Designing a minibinder against a RapZ C-terminal domain

The target is a bacterial RapZ C-terminal domain-containing protein, possibly represented here by just one domain. Its binding site combines a largely hydrophobic helical surface with a neighbouring beta strand and loops.

Target sequence: MDSQSAASKENVRILLFSFGFKHGVPVDANLLFDVRFLPNPYWQEDLRPKSGLQEEVSSYVVGSDQGRDFLELLEPLLLLVAAGMVRNKRDLRIGIGCTGGRHRSVAVVEALTHKLSVGSDFQVRASHRDIDKDAS

Starting binder, 67 residues: SAIELLKKLAKFGDIYFSADVMEEMAELFKEAYKENPEEAKEFIEVFDEAKKKGNKNYVLLSALLSQ

Backbone model:
Amino acid sequence: MDSQSAASKENVRILLFSFGFKHGVPVDANLLFDVRFLPNPYWQEDLRPKSGLQEEVSSYVVGSDQGRDFLELLEPLLLLVAAGMVRNKRDLRIGIGCTGGRHRSVAVVEALTHKLSVGSDFQVRASHRDIDKDAS
Amino acid sequence: SAIELLKKLAKFGDIYFSADVMEEMAELFKEAYKENPEEAKEFIEVFDEAKKKGNKNYVLLSALLSQ
Repeated sequence: MDSQSAASKENVRILLFSFGFKHGVPVDANLLFDVRFLPNPYWQEDLRPKSGLQEEVSSYVVGSDQGRDFLELLEPLLLLVAAGMVRNKRDLRIGIGCTGGRHRSVAVVEALTHKLSVGSDFQVRASHRDIDKDAS
Repeated sequence: SAIELLKKLAKFGDIYFSADVMEEMAELFKEAYKENPEEAKEFIEVFDEAKKKGNKNYVLLSALLSQ
């Protein structure tokens, strides 16, 4: 039979991924959001060597007024789109982009993945395409 | 509504839709049409026009909404 995977039925999966525009725009997403309007941790000495996986970067980016407002609008939209995708049984693939793909987009993807996982029955996955591509 | 959310989100940054999802989005907003016809009609027209003018992989929604 199954172990625990049967707890979810045939729900559409939401696949969130971060990317950097300087490393090329992905070609297979359903939606892309440009988040370069958010505060940029690259110019903060203490945050620059970190990534959006770390709380200090996340607080700087998604804890800002614009970050909170953006996520509050984005979450319900994505749930509506995902519900519409159920008919075709296709995953909903969403790309979040900033310049380098290390700080802002990663922070947004992580925060959004948490919000969607808590707020719905959809299976939500995160990946970070370019998080380690900068030489430093 | 989904239309209001998209309009507000487009004020922050660019939003791109793939051609593959445009038909599903149009179906979603046809259901909303029954509840709020004027709002849904505006958005369906935006998506239909974007579908005609989209590039190879993506249509830039925020540019269309700002017209």

Initially, the binder's first helix lies against target Phe70, Leu73 and Leu77, its first strand pairs with the target backbone from Asn30 to Asp34, and its second helix meets target Leu80 and Met85. All structures and effects on binding are computed predictions, not measurements. Each trial makes substitutions in the best binder so far, called the baseline.

Trial 1 combines p.Leu9Phe, p.Ile15Tyr and p.Glu27Trp. Binder Leu9 sits among target Phe70, Leu73, Leu74 and Leu77, while Ile15 touches target Phe33 and Glu27 grazes target Arg87. The variant's predicted association is far weaker than the baseline's. No reliable binding arrangement emerges, so crowding by the larger rings is only a guess.

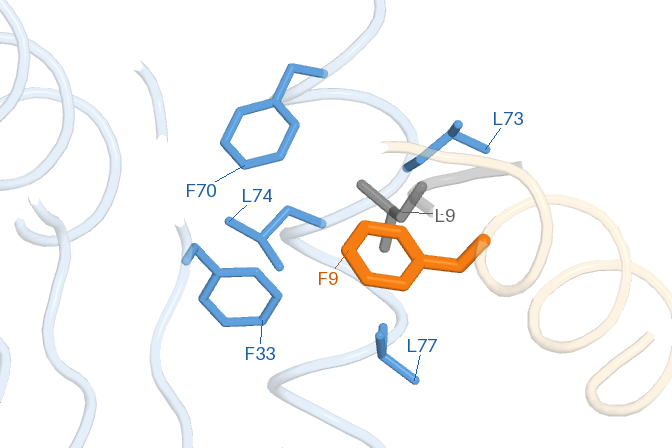
Substitution p.Leu9Phe, with the old side chain gray, the new one orange, and target residues including Phe70 and Leu73 blue. The close-ups each come from a single predicted structure, whose polar contacts are dashed; the discussion ignores those that don't recur across predictions.

Trial 2 makes p.Phe17Leu, p.Ser18Ala, p.Val21Phe and p.Asp48Lys. On the binder's strand, Phe17 touches target Leu31 and Ser18 pairs with target Asn30. In its helices, Val21 meets target Asn30 and Met85, and Asp48 has no lasting contact. Next to the baseline, this variant is predicted to bind better, and all four substitutions carry forward. The strand contacts persist, and binder Phe21 additionally reaches target Val81 and Leu92. Its ring may fill hydrophobic space, although its contribution is not isolated.

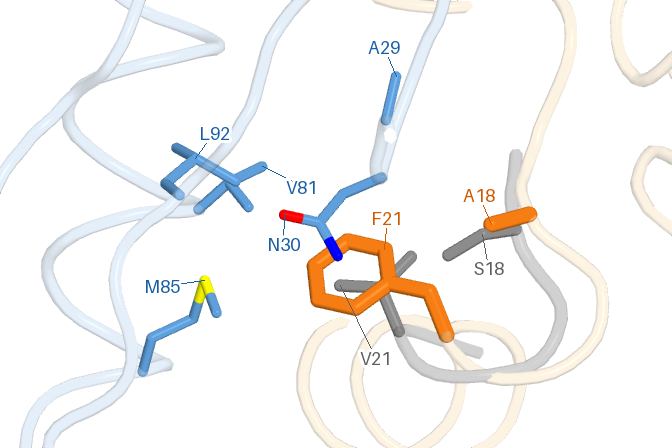
Substitutions p.Val21Phe and p.Ser18Ala with target Asn30, Val81, Met85 and Leu92.

Trial 3 tests p.Leu28Ile in the second helix, where leucine touches target Val81. Predicted affinity increases, and the variant becomes the baseline. Isoleucine adds target Gly84, while binder Glu24, Met25 and Phe29 gain target Met85, Leu31 and Leu80 respectively. Branching nearer the backbone probably seats this helix better.

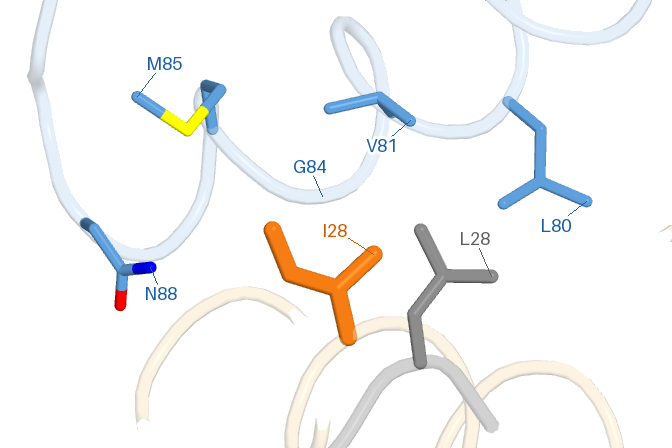
Substitution p.Leu28Ile with target Leu80, Val81 and Gly84.

Trial 4 brings p.Gly13Leu, p.Ala18Ser, p.Met25Val and p.Asn57Val. In the binder's loops, Gly13 grazes target Asp34 and Phe37, and Asn57 grazes target Val27. Binder Ala18 pairs with target Asn30, and Met25 touches target Leu31. Against the baseline, the variant is expected to bind far more weakly. Its placement is too uncertain to show why, though serine 18 was already accommodated in the starting binder.

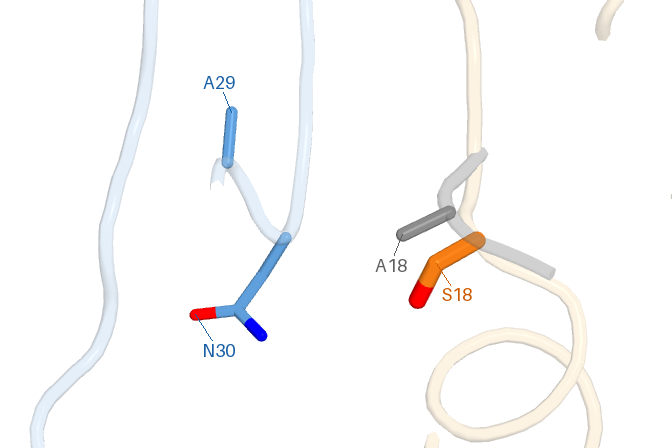
Substitution p.Ala18Ser with target Ala29 and Asn30.

Trial 5 makes p.Asp14Met, p.Asn57Trp and p.Tyr58Phe. Binder Asp14 forms a backbone hydrogen bond with target Asp34, and Asn57 grazes target Val27. Binder Tyr58, on the second strand, hydrogen-bonds to the backbone of target Pro26 and Ala29. The prediction flags a large affinity loss. Binder Met14 keeps the backbone bond and Trp57 reaches target Val25, but Phe58 retains only target Leu32. Removing the hydroxyl plausibly releases an anchor on the target's loop.

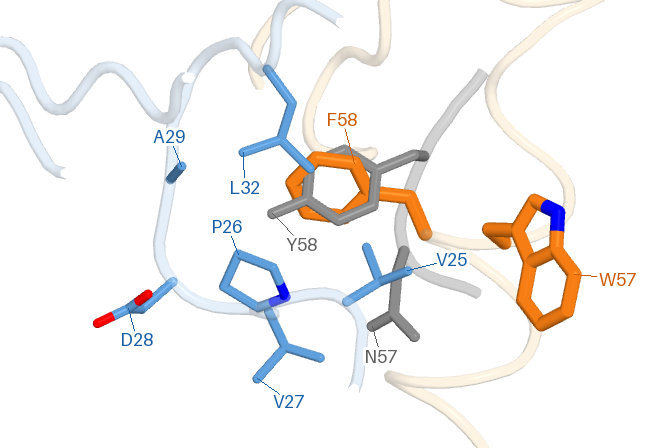
Substitutions p.Tyr58Phe and p.Asn57Trp with target Val25, Pro26, Ala29 and Leu32.

Trial 6 combines p.Phe12Met, p.Met25Leu, p.Phe29Ile and p.Lys56Gly. Binder Phe12, in the first helix, spans target Phe37, Gln66, Asp69, Phe70 and Leu73. Binder Met25 touches target Leu31, Phe29 touches target Leu80, and Lys56 has no stable partner. Modelled grip is about as tight as before, so the baseline stays. Binder Met12 loses only target Leu73, Leu25 shifts to target Val81, and Ile29 disengages. The lost contacts appear dispensable or compensated.

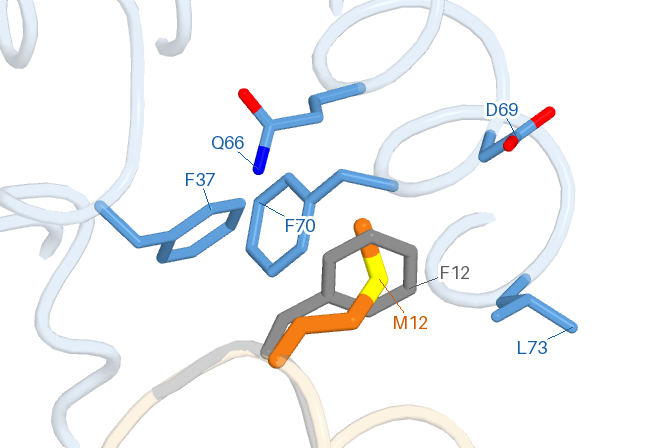
Substitution p.Phe12Met with target Phe37, Phe70 and Leu73.

Trial 7 repeats p.Phe12Met and p.Phe29Ile, removing the same ring contacts, and adds p.Met22Val at a second-helix position without lasting contact. Predicted binding is about as strong as in the baseline, which is retained. Binder Met12 and Ile29 behave as before, and Val22 stays disengaged, again suggesting that neither ring is essential.

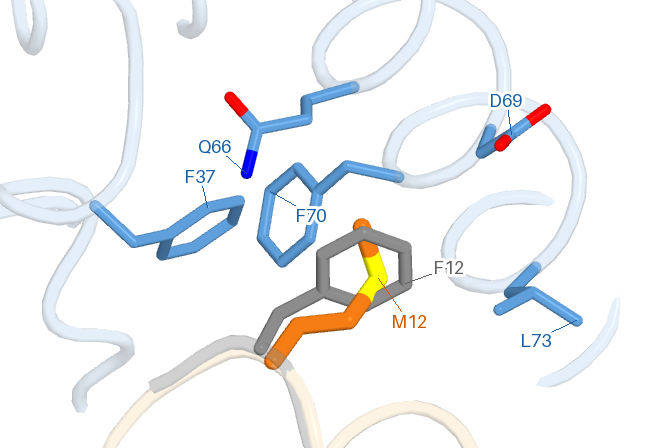
Substitution p.Phe12Met with target Gln66, Asp69 and Phe70.

Trial 8 makes p.Leu5Ile, p.Leu9Phe and p.Phe21Val. Both binder leucines rest against target Leu73 and Leu77, while Phe21 covers target Asn30, Val81 and Met85. Next to the baseline, the variant is predicted to bind far worse. It has no dependable placement. Because p.Leu9Phe also appeared in trial 1, excess bulk there is a reasonable suspect.

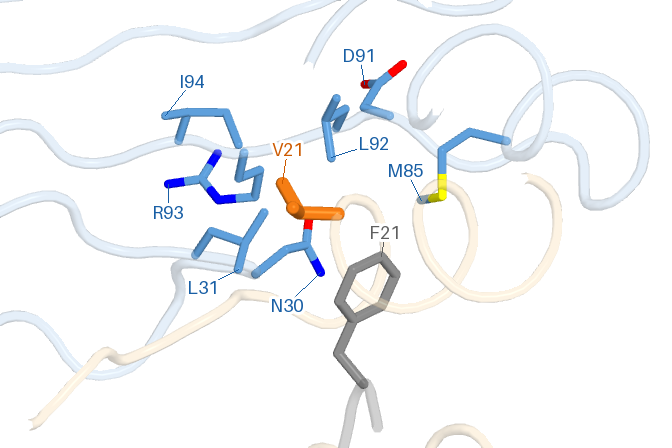
Substitution p.Phe21Val, overlaid on the earlier design's pose, with target Asn30, Met85 and Leu92.

Trial 9 brings p.Lys8Ile, p.Leu9Ile and p.Asp14Met. Binder Lys8 touches target Leu73, Leu9 occupies the patch around target Phe70, and Asp14 pairs with target Asp34. Computed affinity falls sharply. Binder Ile8 and Met14 keep those partners, but Ile9 trades target Phe70 for Phe33. Either altered shape at position 9 or the methionine shared with trial 5 could be responsible.

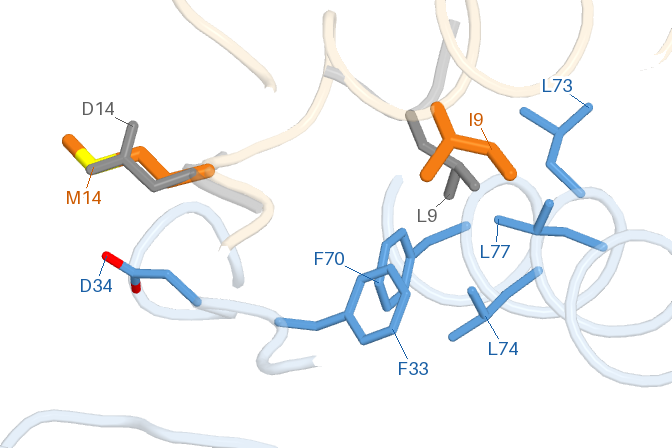
Substitutions p.Leu9Ile and p.Asp14Met with target Phe33, Asp34 and Phe70.

Trial 10 isolates p.Phe12Val, replacing the ring that stretches from target Phe37 to Leu73. Variant and baseline are predicted to bind about the same, and the baseline stands. Valine keeps only target Phe37, while binder Met25 and Ala32 gain target Val81 and Leu80. Broad contact need not mean a large contribution.

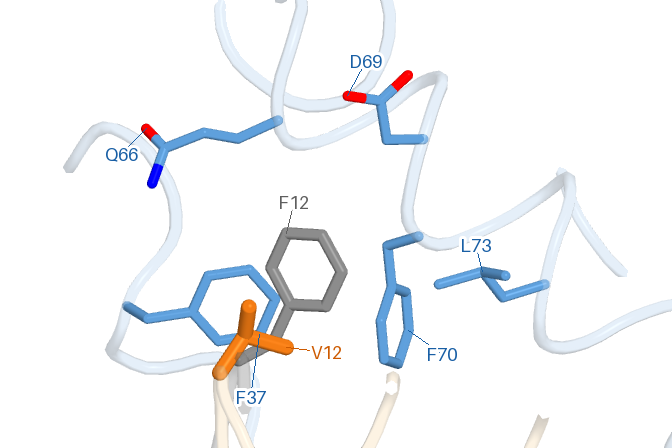
Substitution p.Phe12Val with target Phe37, Phe70 and Leu73.

Trial 11 tests p.Tyr33Asp, where the second helix's tyrosine leans on target Leu80. The prediction suggests little change in affinity, and the substitution is not kept. Aspartate makes no lasting contact, but binder Ala2 and Ala32 now meet target Leu80, perhaps compensating.

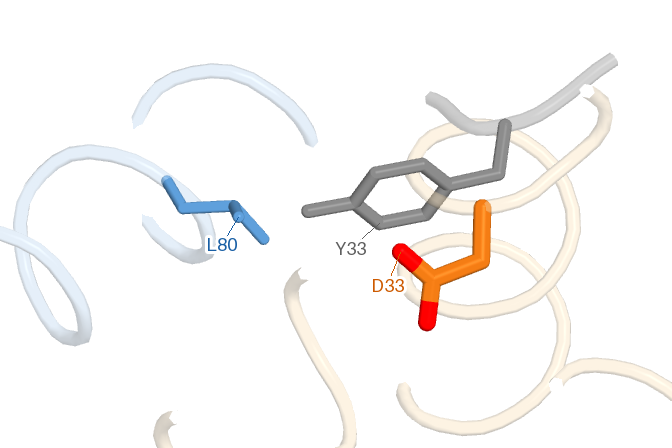
Substitution p.Tyr33Asp with target Leu80.

Trial 12 combines p.Ala2Gln, p.Ile28Val and p.Glu31Tyr. Binder Ala2 brushes target Leu80, Ile28 sits against target Val81 and Gly84, and Glu31 brushes target Arg87. Modelled grip is looser than before. Binder Gln2 and Val28 both contact target Leu80, and Tyr31 remains peripheral. Valine loses isoleucine's partners, suggesting that it is too short.

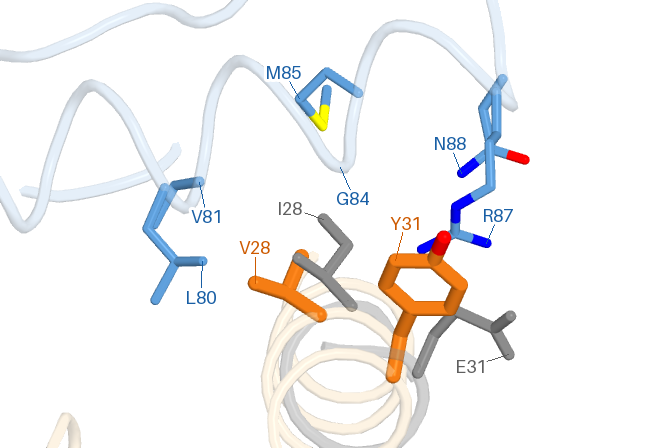
Substitutions p.Ile28Val and p.Glu31Tyr with target Val81, Gly84 and Arg87.

Trial 13 makes p.Phe21Lys, p.Glu24Arg and p.Ile28Glu. Binder Phe21 and Ile28 both touch target Val81, while Glu24 hydrogen-bonds to target Asn88 and forms a salt bridge with target Arg90. The predicted association is far weaker than the baseline's. Binder Lys21 and Glu28 lose target Val81, and Arg24 faces the like charge of target Arg90. Repulsion and charges on a hydrophobic surface probably both cost.

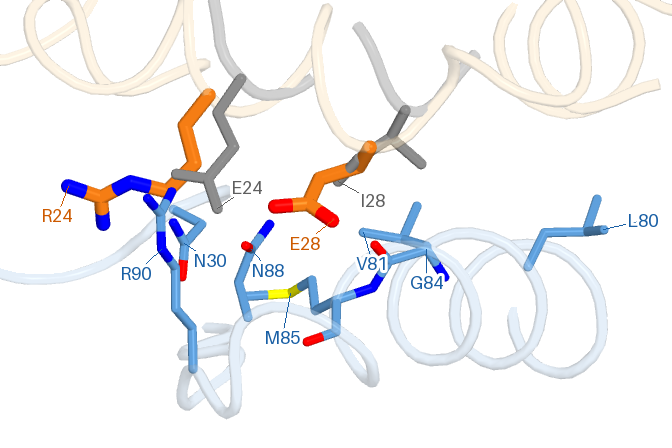
Substitutions p.Ile28Glu and p.Glu24Arg with target Val81, Asn88 and Arg90.

Trial 14 brings p.Leu5Tyr, p.Leu9Ala, p.Phe12Tyr and p.Phe21Tyr. The first three original residues surround target Leu73, and binder Phe21 covers target Val81 and Met85. Compared with the baseline, the variant is expected to bind far worse. Binder Tyr5 keeps only target Pro76, Ala9 merely brushes the target, Tyr12 loses target Gln66 and Asp69, and Tyr21 loses target Val81. A cavity at position 9 is one likely contributor.

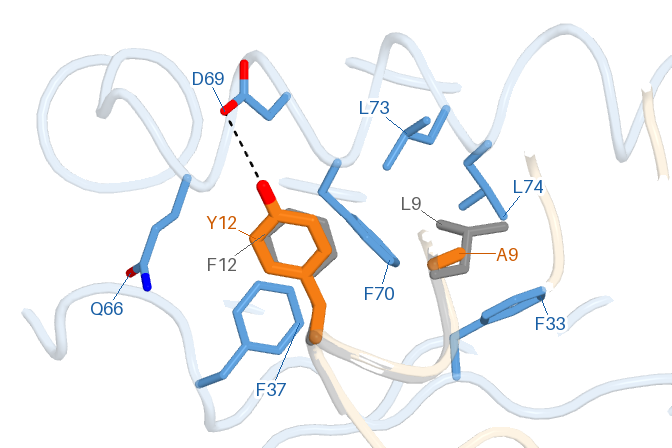
Substitutions p.Phe12Tyr and p.Leu9Ala with target Phe37, Phe70 and Leu73.

Trial 15 combines p.Leu5Phe, p.Phe12Leu and p.Gly13Ala. Binder Leu5 touches target Leu73, Pro76 and Leu77, Phe12 spans its broad patch, and Gly13 grazes target Phe37. Predicted affinity roughly matches the baseline, which stays. Binder Phe5 loses target Leu77, while Leu12 and Ala13 contact only target Phe37. These positions seem to tolerate some hydrophobic variation.

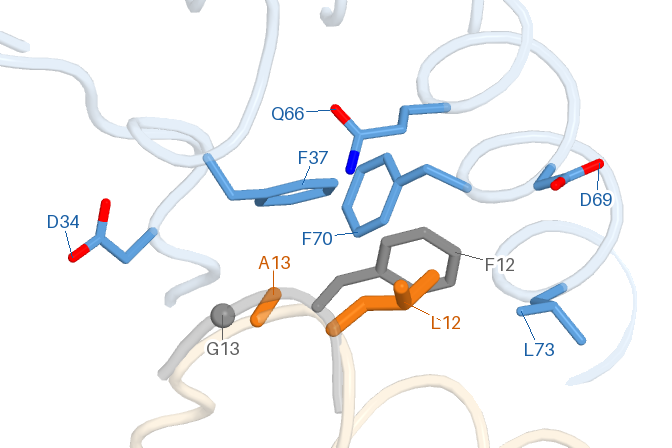
Substitutions p.Phe12Leu and p.Gly13Ala with target Asp34, Phe37 and Phe70.

Trial 16 makes p.Ala2Met, p.Phe47Met and p.Asn57Arg. Binder Ala2 and Asn57 just reach target Leu80 and Val27 respectively, and Phe47, in the third helix, has no stable target partner. The variant is predicted to bind tighter and becomes the baseline. Binder Met2 lies against target Leu77 and Leu80, and Arg57 against target Val27, although binder Leu5 and Leu9 leave target Leu77. Longer side chains may extend the interface at its edges, but their effects cannot be separated.

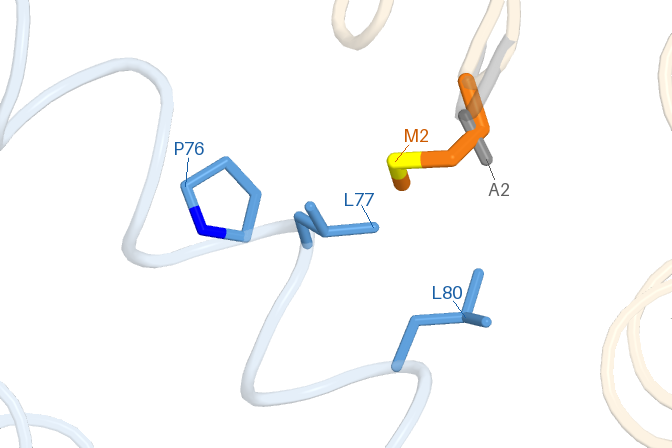
Substitution p.Ala2Met with target Pro76, Leu77 and Leu80.

Trial 17 tests p.Asp14Glu, where the binder's loop pairs with the similarly charged target Asp34. The prediction flags an affinity loss. Both the backbone bond and the charge proximity persist, so the contacts do not explain the result.

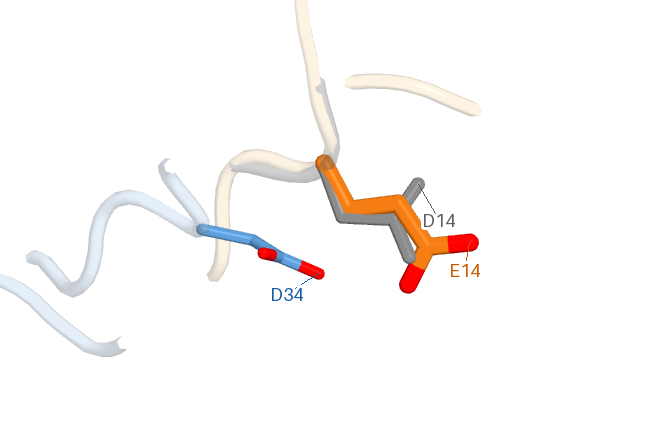
Substitution p.Asp14Glu with target Asp34.

Trial 18 brings p.Ile15Tyr, p.Ala32Gly and p.Tyr58Leu. Binder Ile15 touches target Phe33, Ala32 touches target Leu80, and Tyr58 hydrogen-bonds to target Pro26 and Ala29. Modelled grip is looser than before. Binder Tyr15 keeps its partner, but Gly32 and Leu58 scarcely reach the target. As in trial 5, losing the tyrosine's hydrogen bonds may matter.

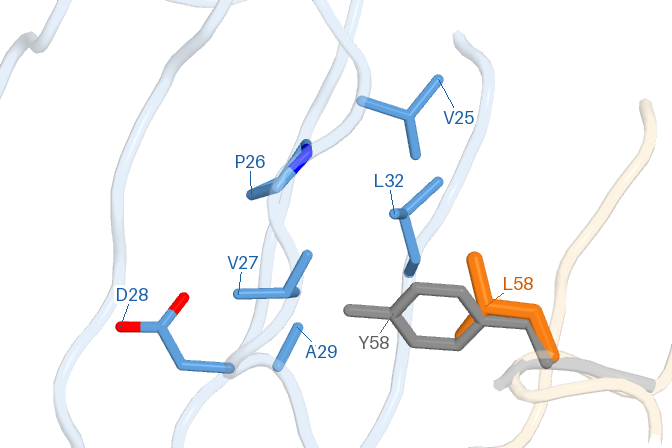
Substitution p.Tyr58Leu with target Pro26, Ala29 and Leu32.

Trial 19 combines p.Tyr16Ile, p.Glu24Tyr and p.Arg57Ile. Binder Tyr16 pairs with target Leu32 along the strand, Glu24 meets target Met85 and Asn88, and Arg57 touches target Val27. Predicted binding is far weaker than in the baseline. No trustworthy arrangement emerges, leaving the cause unresolved.

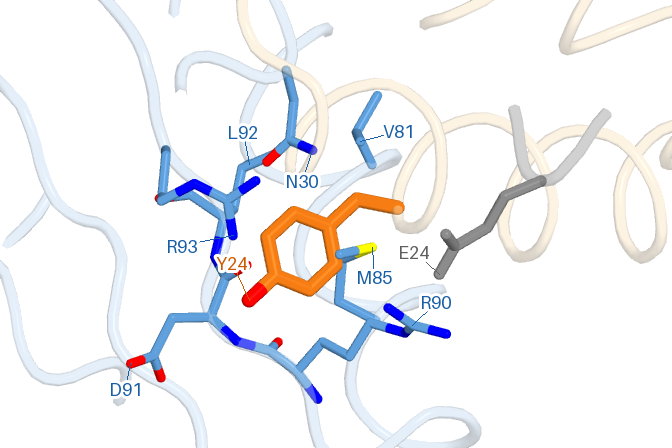
Substitution p.Glu24Tyr, overlaid on the earlier design's pose, with target Met85 and Arg90.

The best design overall comes from trial 16 and is predicted to bind far better than the start. It carries p.Ala2Met, p.Phe17Leu, p.Ser18Ala, p.Val21Phe, p.Leu28Ile, p.Phe47Met, p.Asp48Lys and p.Asn57Arg.

Final binder: SMIELLKKLAKFGDIYLAADFMEEMAEIFKEAYKENPEEAKEFIEVMKEAKKKGNKRYVLLSALLSQ

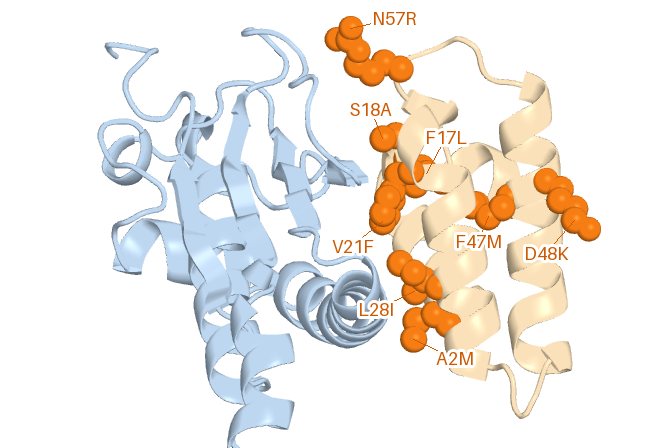
The final complex, with the target pale blue, the binder pale orange, and side chains that differ from the start as orange spheres.

For this target, the predictions favor a strand paired with target Asn30 to Asp34, together with hydrophobic helices covering target Phe70 to Met85. On the binder, the clearest preferences are isoleucine over leucine at 28 and aspartate over glutamate at 14, each tested alone. Combined substitutions suggest leucine at 9, phenylalanine at 21, glutamate at 24 near target Asn88 and Arg90, a hydrogen-bonding tyrosine at 58, and long side chains such as methionine at 2 and arginine at 57.

Binder positions 12, 29 and 33 appear more forgiving. The predictions argue against reshaping binder Leu9, shortening Ile28, removing Tyr58's hydroxyl, placing charges against target Val81, or bringing a positive charge up to target Arg90.